# Substitutions in an antibody Fv against a bacterial ATP-binding protein

The target was a bacterial ATP-binding protein, or possibly one domain of it.

Target sequence: MGMAANEIERRILKALPDAIVEIRDLAGDGDHYAATVTSEAFRGKTRVQQHQMVNAAFGEDMGTVLHSLALQTKAPD

Starting Fv: VH: QVQLVQSGAEVKKPGASVKVSCKASGYTFTTFRLNWVRQAPGQGLEWMGEIKPVLGFTYYDEKFQGRVTMTRDTSISTAYMELSRLRSDDTAVYYCARADSGYTRSLAYWGQGTTVTVSS VL: DIQMTQSPSFLSASVGDRVTITCRASQSISRYLAWYQQKPEKAPKRLIYKANTLQSGVPSRFSGSGSGTEFTLTISSLQPEDFATYYCQQGLQRLLTFGQGTKLEIK

The two are predicted to dock like this:
Amino acid sequence: MGMAANEIERRILKALPDAIVEIRDLAGDGDHYAATVTSEAFRGKTRVQQHQMVNAAFGEDMGTVLHSLALQTKAPD
Amino acid sequence: QVQLVQSGAEVKKPGASVKVSCKASGYTFTTFRLNWVRQAPGQGLEWMGEIKPVLGFTYYDEKFQGRVTMTRDTSISTAYMELSRLRSDDTAVYYCARADSGYTRSLAYWGQGTTVTVSS
Amino acid sequence: DIQMTQSPSFLSASVGDRVTITCRASQSISRYLAWYQQKPEKAPKRLIYKANTLQSGVPSRFSGSGSGTEFTLTISSLQPEDFATYYCQQGLQRLLTFGQGTKLEIK
């Protein structure tokens, strides 16, 4: 039931067209991913707000698709 | 010294395909996005797409979607752009260009260009 | 898509003149604007990135300013080797877009 890494990236970039998305396959299993998302839209936002902005990219799929996504967010330096 | 060296000029007929190579040196190939930009004679710069070499993820301008394929071979630090079903208006110089690291999407280093001529 | 519009399209000036080229974005791109110089039959060369950061090795007579939707490239004292076409480019979004170009001719 997991979402493929390229679809995760596609969804995030549709919602945040400026983002730099770095995806890593945890354990090499194709089912558990870590994503680091960098966007100017995160500047001045709390970590919770930033994560909510990314999670919104997945809509109703969030609960069933992202159970194996570790998310890290930051504003550009 | 960062270098991007492209394959030589190509002459093709309409309906054919062309594959342009871009060999990178002087940096860690997998850490930087590569872009393809073309320029028709007497015209401006037209972005075609990008590839992220580490996993081979691509993103194309919609006008090339379905005709362009960007790939890479990390073992030889080389990126490729293939354009199929060529038309005469695909005649252009094709450039590969490397983005900066980090957030900016400006193109710091450019290949020398590959002239592709499509004529009947 | 973010559209980039340059003005003027053509510019003629004398050696020693101060030259300004303007670039307008259809929506805010913050400071994520680059300027390129292209001479005939050569690849573009980046002059400026992040609106006002000069590329290493580019002469200091080149400068950039602006943010949001309006940006300028200035050449403070035009030299004969500066005749070229100049392009702006937004780098905020991954679908990169260029201005149409400004051809600078030296009188």

The target's site included a helical face bearing Ala5, Asn6, Glu9 and Leu13, a loop and strand running from Pro17 to Val21, and a patch formed by Thr38, Ser39, Glu40 and Pro76. Below, binder residues are marked VH or VL, and unmarked residues belong to the target. Numbering is sequential along each chain and follows no antibody scheme. All structures and binding effects were computed, and confirming them would take experiments.

## Design 1: VL Tyr32Asn

With VL Tyr32Asn, predicted binding suffered greatly against the starting design, which remained the baseline. This CDR-L1 tyrosine had rested against Glu40 and hydrogen-bonded to it. Asparagine can also donate a hydrogen bond, but probably lacked the necessary reach and surface. The variant could not be placed reliably on the target, so its contacts were unknown.

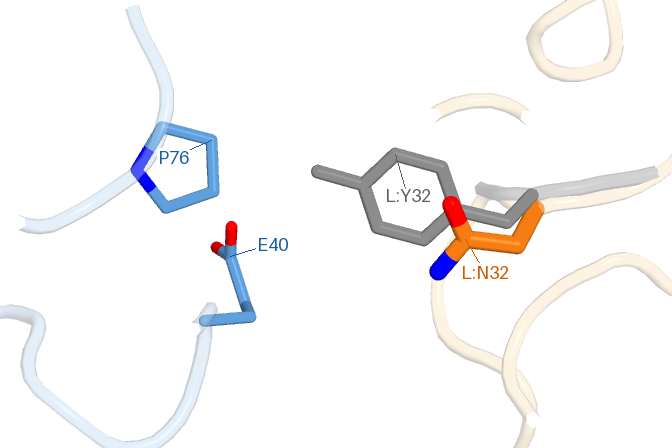
VL Tyr32Asn is overlaid on the baseline pose near Glu40 and Pro76, with the old side chain gray, the new one orange and target residues blue. Dashes in these pictures mark polar contacts in a single prediction; the discussion ignores those that don't recur across predictions.

## Design 2: VL Tyr32Ile and VL Arg94Tyr

Together, VL Tyr32Ile and VL Arg94Tyr were expected to weaken the complex severely, and neither was kept. Isoleucine could not supply the side-chain hydrogen bond to Glu40. In CDR-L3, VL Arg94 had touched Leu13 and shared a backbone hydrogen bond with Pro17. With two changes and no dependable structure, the loss could not be assigned to either.

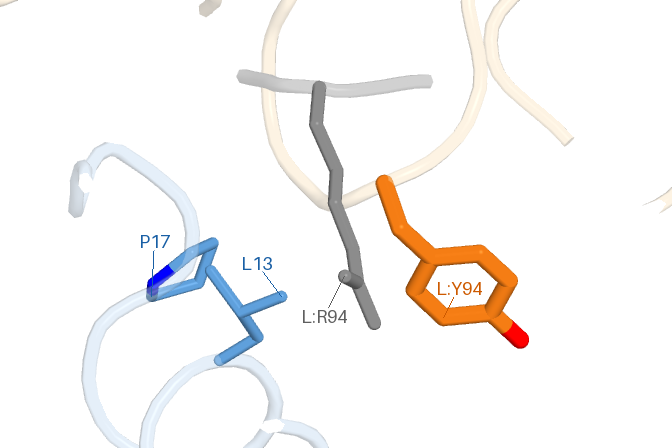
VL Arg94Tyr is shown with target Leu13 and Pro17.

## Design 3: VH Gly102Pro and VL Gln93Leu

Between the baseline and the variant carrying VH Gly102Pro and VL Gln93Leu, neither was the better predicted binder. In CDR-H3, proline only grazed Ile20, as glycine had. The CDR-L3 leucine kept glutamine's contact with Pro17 and also reached Asp18. Meanwhile, VH Tyr103 lost its hydrogen bonds and packing with Asp18 and met Lys74. Gains and losses may have cancelled, and the baseline stood.

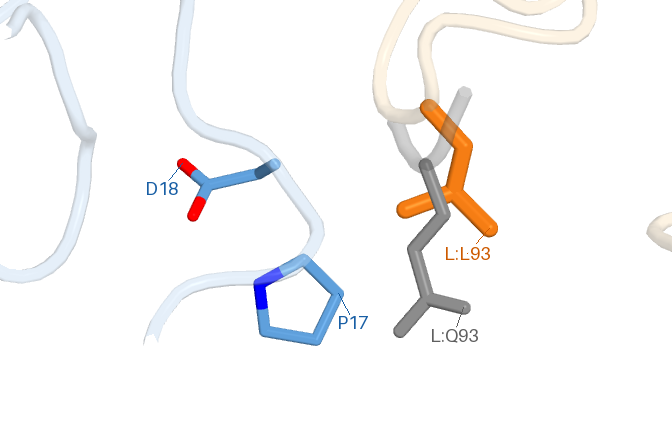
VL Gln93Leu is shown with target Pro17 and Asp18.

## Design 4: VH Tyr103Thr

The computed effect of VH Tyr103Thr on affinity was strongly detrimental. This CDR-H3 tyrosine had lain against Asp18, Thr38, Ser39, Glu40 and Pro76, hydrogen-bonding to the Asp18 side chain and the backbones of Asp18 and Glu40. Threonine retained a hydroxyl but was presumably too short to span that surface. It gave no credible binding geometry and was dropped.

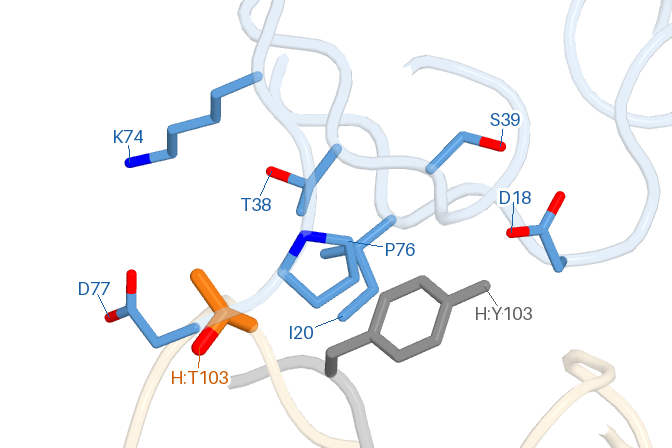
VH Tyr103Thr is shown among target Asp18, Ile20, Thr38, Ser39 and Pro76.

## Design 5: VH Lys52Met and VH Tyr103Arg

VH Lys52Met with VH Tyr103Arg was predicted to make the Fv a much looser binder than the baseline. In CDR-H2, VH Lys52 had formed a salt bridge with Glu9 and a hydrogen bond to the Val21 backbone, neither of which a methionine side chain can provide. Arginine, meanwhile, put a flexible, charged chain in place of the tyrosine ring. Either change could explain the lack of a well-defined complex, and both were discarded.

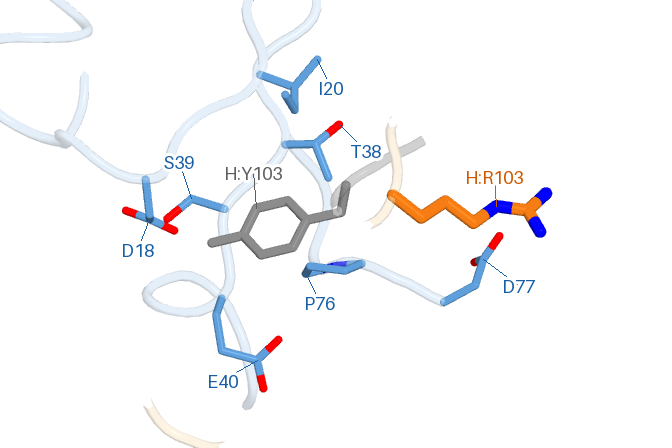
VH Tyr103Arg is overlaid on the baseline pose near target Asp18, Thr38, Glu40 and Pro76.

## Design 6: VH Tyr103Phe

In the case of VH Tyr103Phe, modelled binding suffered badly, leaving the baseline unchanged. Phenylalanine preserved the ring and removed only the hydroxyl. Although the variant's contacts were uncertain, this suggested that hydrogen bonding by the hydroxyl mattered. Read alongside threonine, it implied a need for both the hydroxyl and a ring to position it.

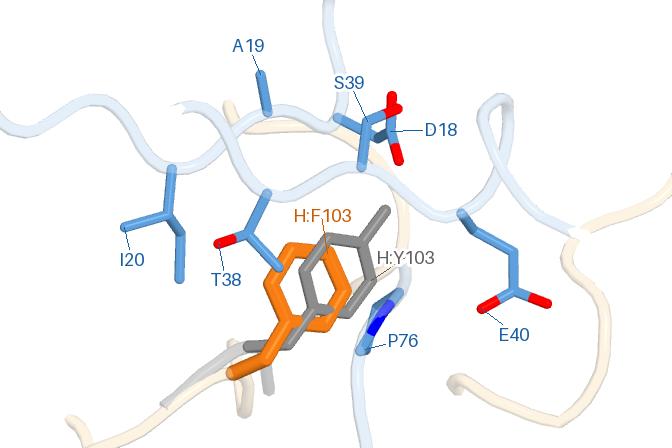
VH Tyr103Phe is shown among target Asp18, Thr38, Ser39, Glu40 and Pro76.

## Design 7: VH Phe57His

VH Phe57His was expected to weaken the complex greatly and was not retained. The CDR-H2 phenylalanine had covered Ala5, Asn6 and Glu9 on the helix. Histidine is also aromatic, but its smaller, more polar ring may have covered that surface poorly. No trustworthy structure was available to check this.

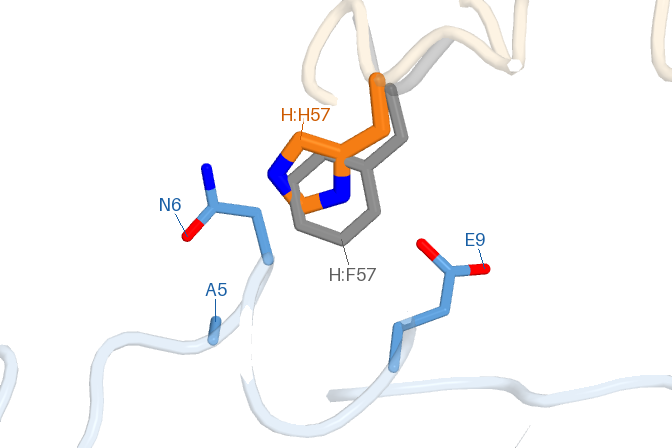
VH Phe57His is overlaid on the baseline pose beside target Ala5, Asn6 and Glu9.

## Design 8: VH Lys52Ile

Of the baseline and the VH Lys52Ile variant, the better predicted binder was by far the baseline, which stayed. The variant's placement was unresolved, but isoleucine has no amino group to pair with Glu9 or donate to the Val21 backbone. Losing those polar links was the likely cost.

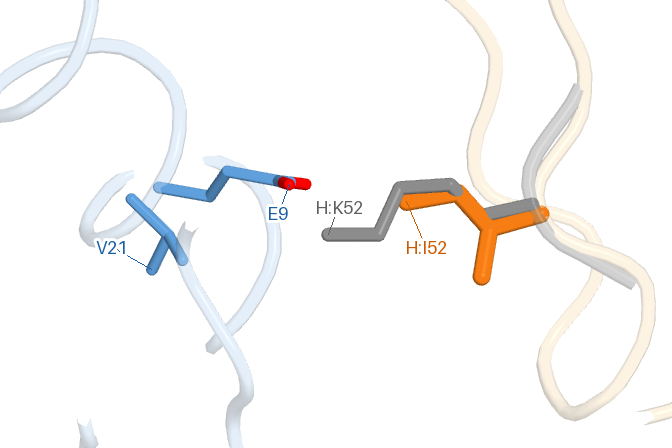
VH Lys52Ile is overlaid on the baseline pose beside target Glu9 and Val21.

## Design 9: VL Ser30Tyr

The predicted effect of VL Ser30Tyr on affinity was beneficial. The CDR-L1 serine had made no consistent contact, whereas tyrosine reached Glu40, which VL Tyr32 also touched. VH Tyr103 gained contact with Ile20 as well. The larger side chain probably helped by extending the interface around Glu40, and this design became the baseline.

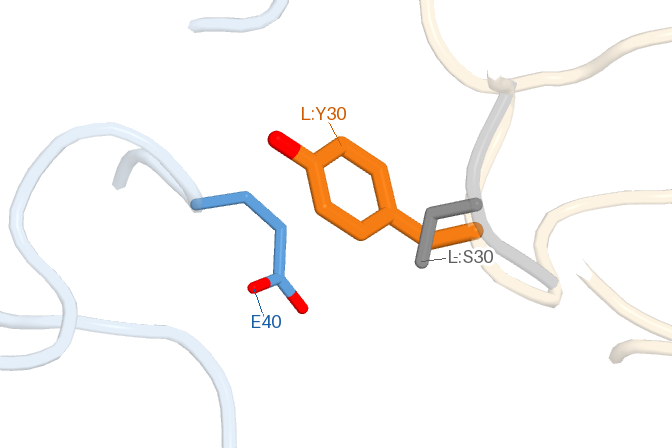
VL Ser30Tyr is shown with target Glu40.

## Design 10: VH Phe57Asn

VH Phe57Asn was predicted to make the Fv bind far more loosely than the new baseline, and was set aside. No clear binding arrangement emerged. A small polar amide was presumably a poor replacement for the broad ring over Ala5, Asn6 and Glu9.

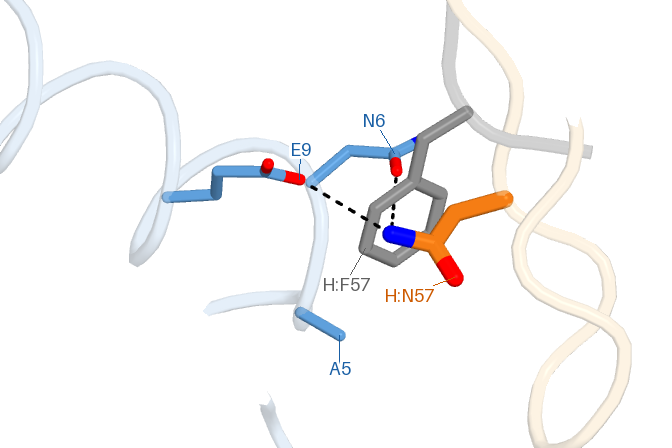
VH Phe57Asn is shown with target Ala5, Asn6 and Glu9.

## Design 11: VH Phe57Lys

With VH Phe57Lys, computed binding fell sharply, and the baseline held. A positive charge near Glu9 might seem attractive, yet the variant had no reliable placement. As with histidine and asparagine, the simplest reading was that this part of the helix favored a flat, nonpolar partner.

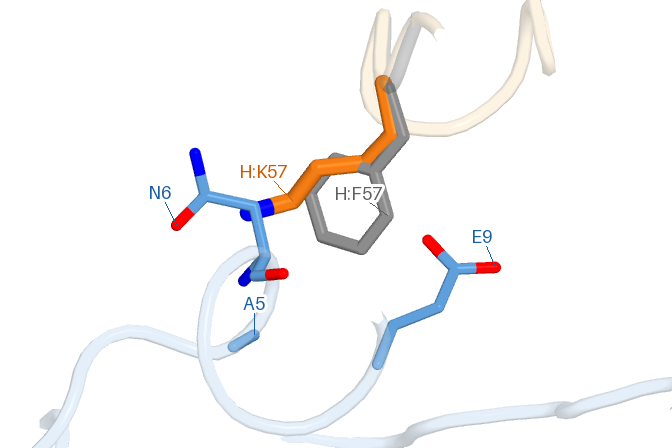
VH Phe57Lys is overlaid on the baseline pose beside target Ala5, Asn6 and Glu9.

## Design 12: VL Arg94Trp

VL Arg94Trp was expected to strengthen the complex. Tryptophan preserved the Leu13 contact and the backbone hydrogen bond with Pro17, and also settled against that proline, a common partner for aromatic rings. In CDR-H2, VH Tyr59 gained packing and a hydrogen bond with Glu9, while the VH Thr58 backbone hydrogen-bonded to Arg10. The benefit may therefore have been partly indirect. The substitution joined VL Ser30Tyr in the baseline.

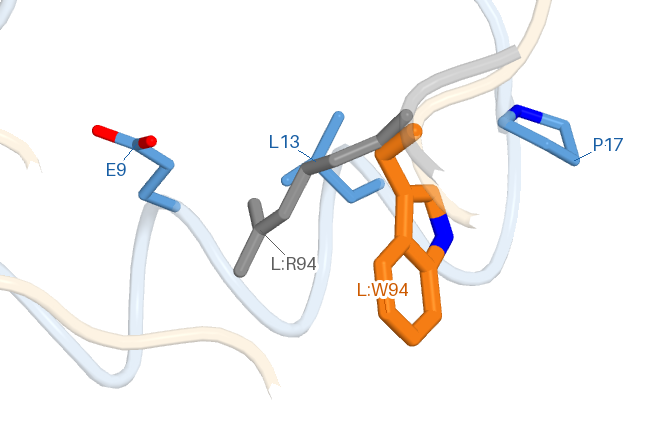
VL Arg94Trp is shown with target Glu9, Leu13 and Pro17.

## Design 13: VH Tyr103Ile

Between the baseline and the VH Tyr103Ile variant, the baseline was much the better modelled binder and was kept. Isoleucine's contacts could not be established, but it offered neither the ring nor the hydroxyl that had sat between Asp18 and the Glu40 patch. Hydrophobic bulk alone appeared insufficient.

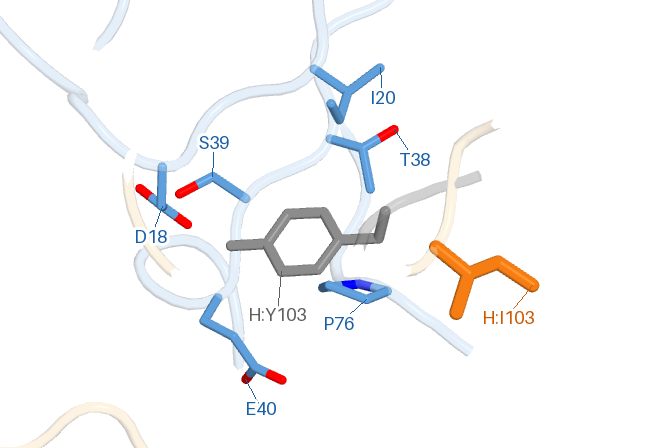
VH Tyr103Ile is shown among target Asp18, Ile20, Thr38, Glu40 and Pro76.

## Design 14: VH Tyr59Asp and VL Trp94Tyr

The expected effect of VH Tyr59Asp with VL Trp94Tyr on affinity was severely detrimental, so neither was carried forward. VH Tyr59 had hydrogen-bonded to Glu9 and lain along Glu9, Arg10 and Leu13. Aspartate may have lost that packing and repelled Glu9, while tyrosine at VL 94 offered less surface to Leu13 and Pro17. The complex was poorly defined, and the two effects could not be separated.

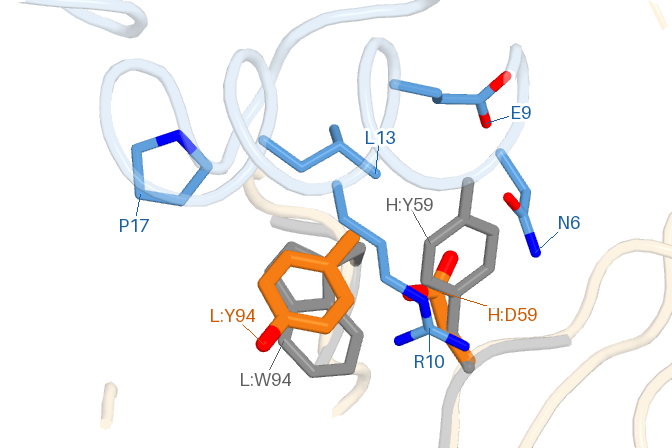
VH Tyr59Asp and VL Trp94Tyr are shown with target Asn6, Glu9, Arg10, Leu13 and Pro17.

## Design 15: VH Lys52Ile and VH Arg105Phe

VH Lys52Ile with VH Arg105Phe was predicted to make a far looser binder, and the baseline remained. In CDR-H3, VH Arg105 had hydrogen-bonded to the backbones of Asp18 and Ala19, which a phenyl ring cannot do. However, VH Lys52Ile had already been very damaging alone, and this variant gave no usable structure, so the arginine's own importance stayed open.

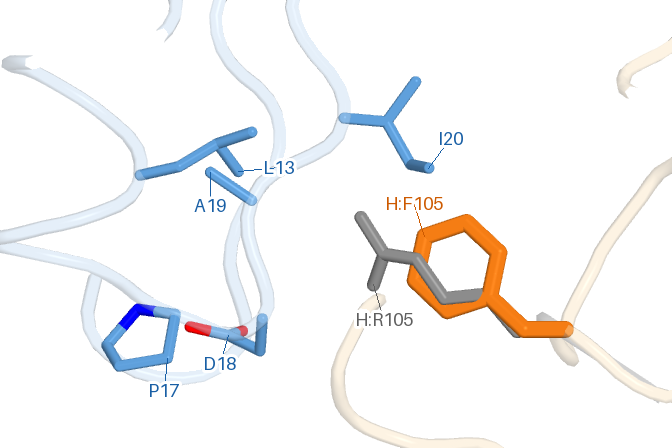
VH Arg105Phe is shown with target Leu13, Pro17, Asp18, Ala19 and Ile20.

## Design 16: VL Leu92Phe and VL Gln93Ile

With VL Leu92Phe and VL Gln93Ile, predicted binding improved, and both entered the baseline. In CDR-L3, phenylalanine kept leucine's contact with Asp18 and extended to Glu40, while isoleucine took glutamine's place against Pro17. VH Arg105 gained packing against Asp18. In exchange, VH Thr58 and VH Tyr59 lost their contacts with Arg10, and VL Trp94 no longer met Leu13. Better coverage around the target loop plausibly outweighed these losses, though neither substitution was tested alone.

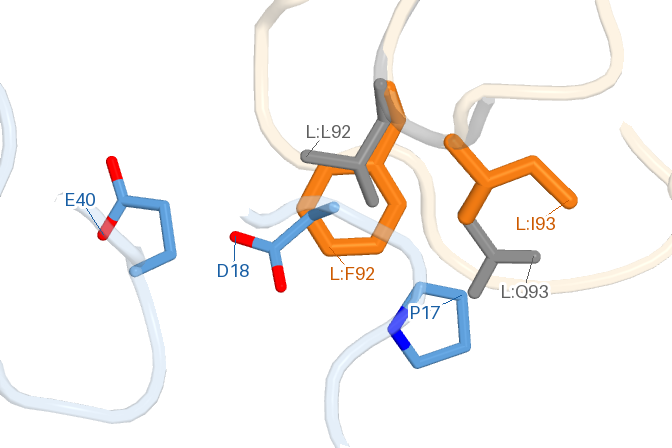
VL Leu92Phe and VL Gln93Ile are shown with target Pro17, Asp18 and Glu40.

## The Fv with VL Ser30Tyr, Leu92Phe, Gln93Ile and Arg94Trp

Design 16 was the best overall. With four VL substitutions and an unchanged VH, it had a confidently modelled interface and was predicted to bind far better than the start.

Its sequence: VH: QVQLVQSGAEVKKPGASVKVSCKASGYTFTTFRLNWVRQAPGQGLEWMGEIKPVLGFTYYDEKFQGRVTMTRDTSISTAYMELSRLRSDDTAVYYCARADSGYTRSLAYWGQGTTVTVSS VL: DIQMTQSPSFLSASVGDRVTITCRASQSIYRYLAWYQQKPEKAPKRLIYKANTLQSGVPSRFSGSGSGTEFTLTISSLQPEDFATYYCQQGFIWLLTFGQGTKLEIK

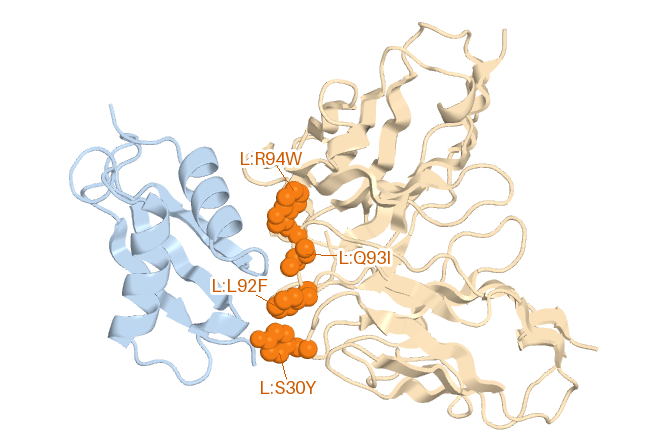
The whole complex is shown with the target pale blue, the binder pale orange and side chains that differ from the start as orange spheres.

## What the predictions favored

Along the target helix, the predictions favored lysine at VH 52 to pair with Glu9, and a nonpolar aromatic ring at VH 57. Between Asp18 and Glu40, they favored tyrosine at VH 103, apparently for both ring and hydroxyl. VH Tyr59 and VH Arg105 supplied further hydrogen bonds, although neither was changed alone.

On the VL side, they favored tyrosines at 30 and 32 against Glu40, tryptophan at 94 against Pro17 and, as a pair, phenylalanine at 92 with isoleucine at 93.

The changes to avoid were a hydrophobic replacement at VH 52, polar or charged replacements at VH 57, a short side chain at VL 32, and even a conservative replacement at VH 103. Predicted affinity rose when those anchors stayed and larger aromatic side chains extended the packing around them.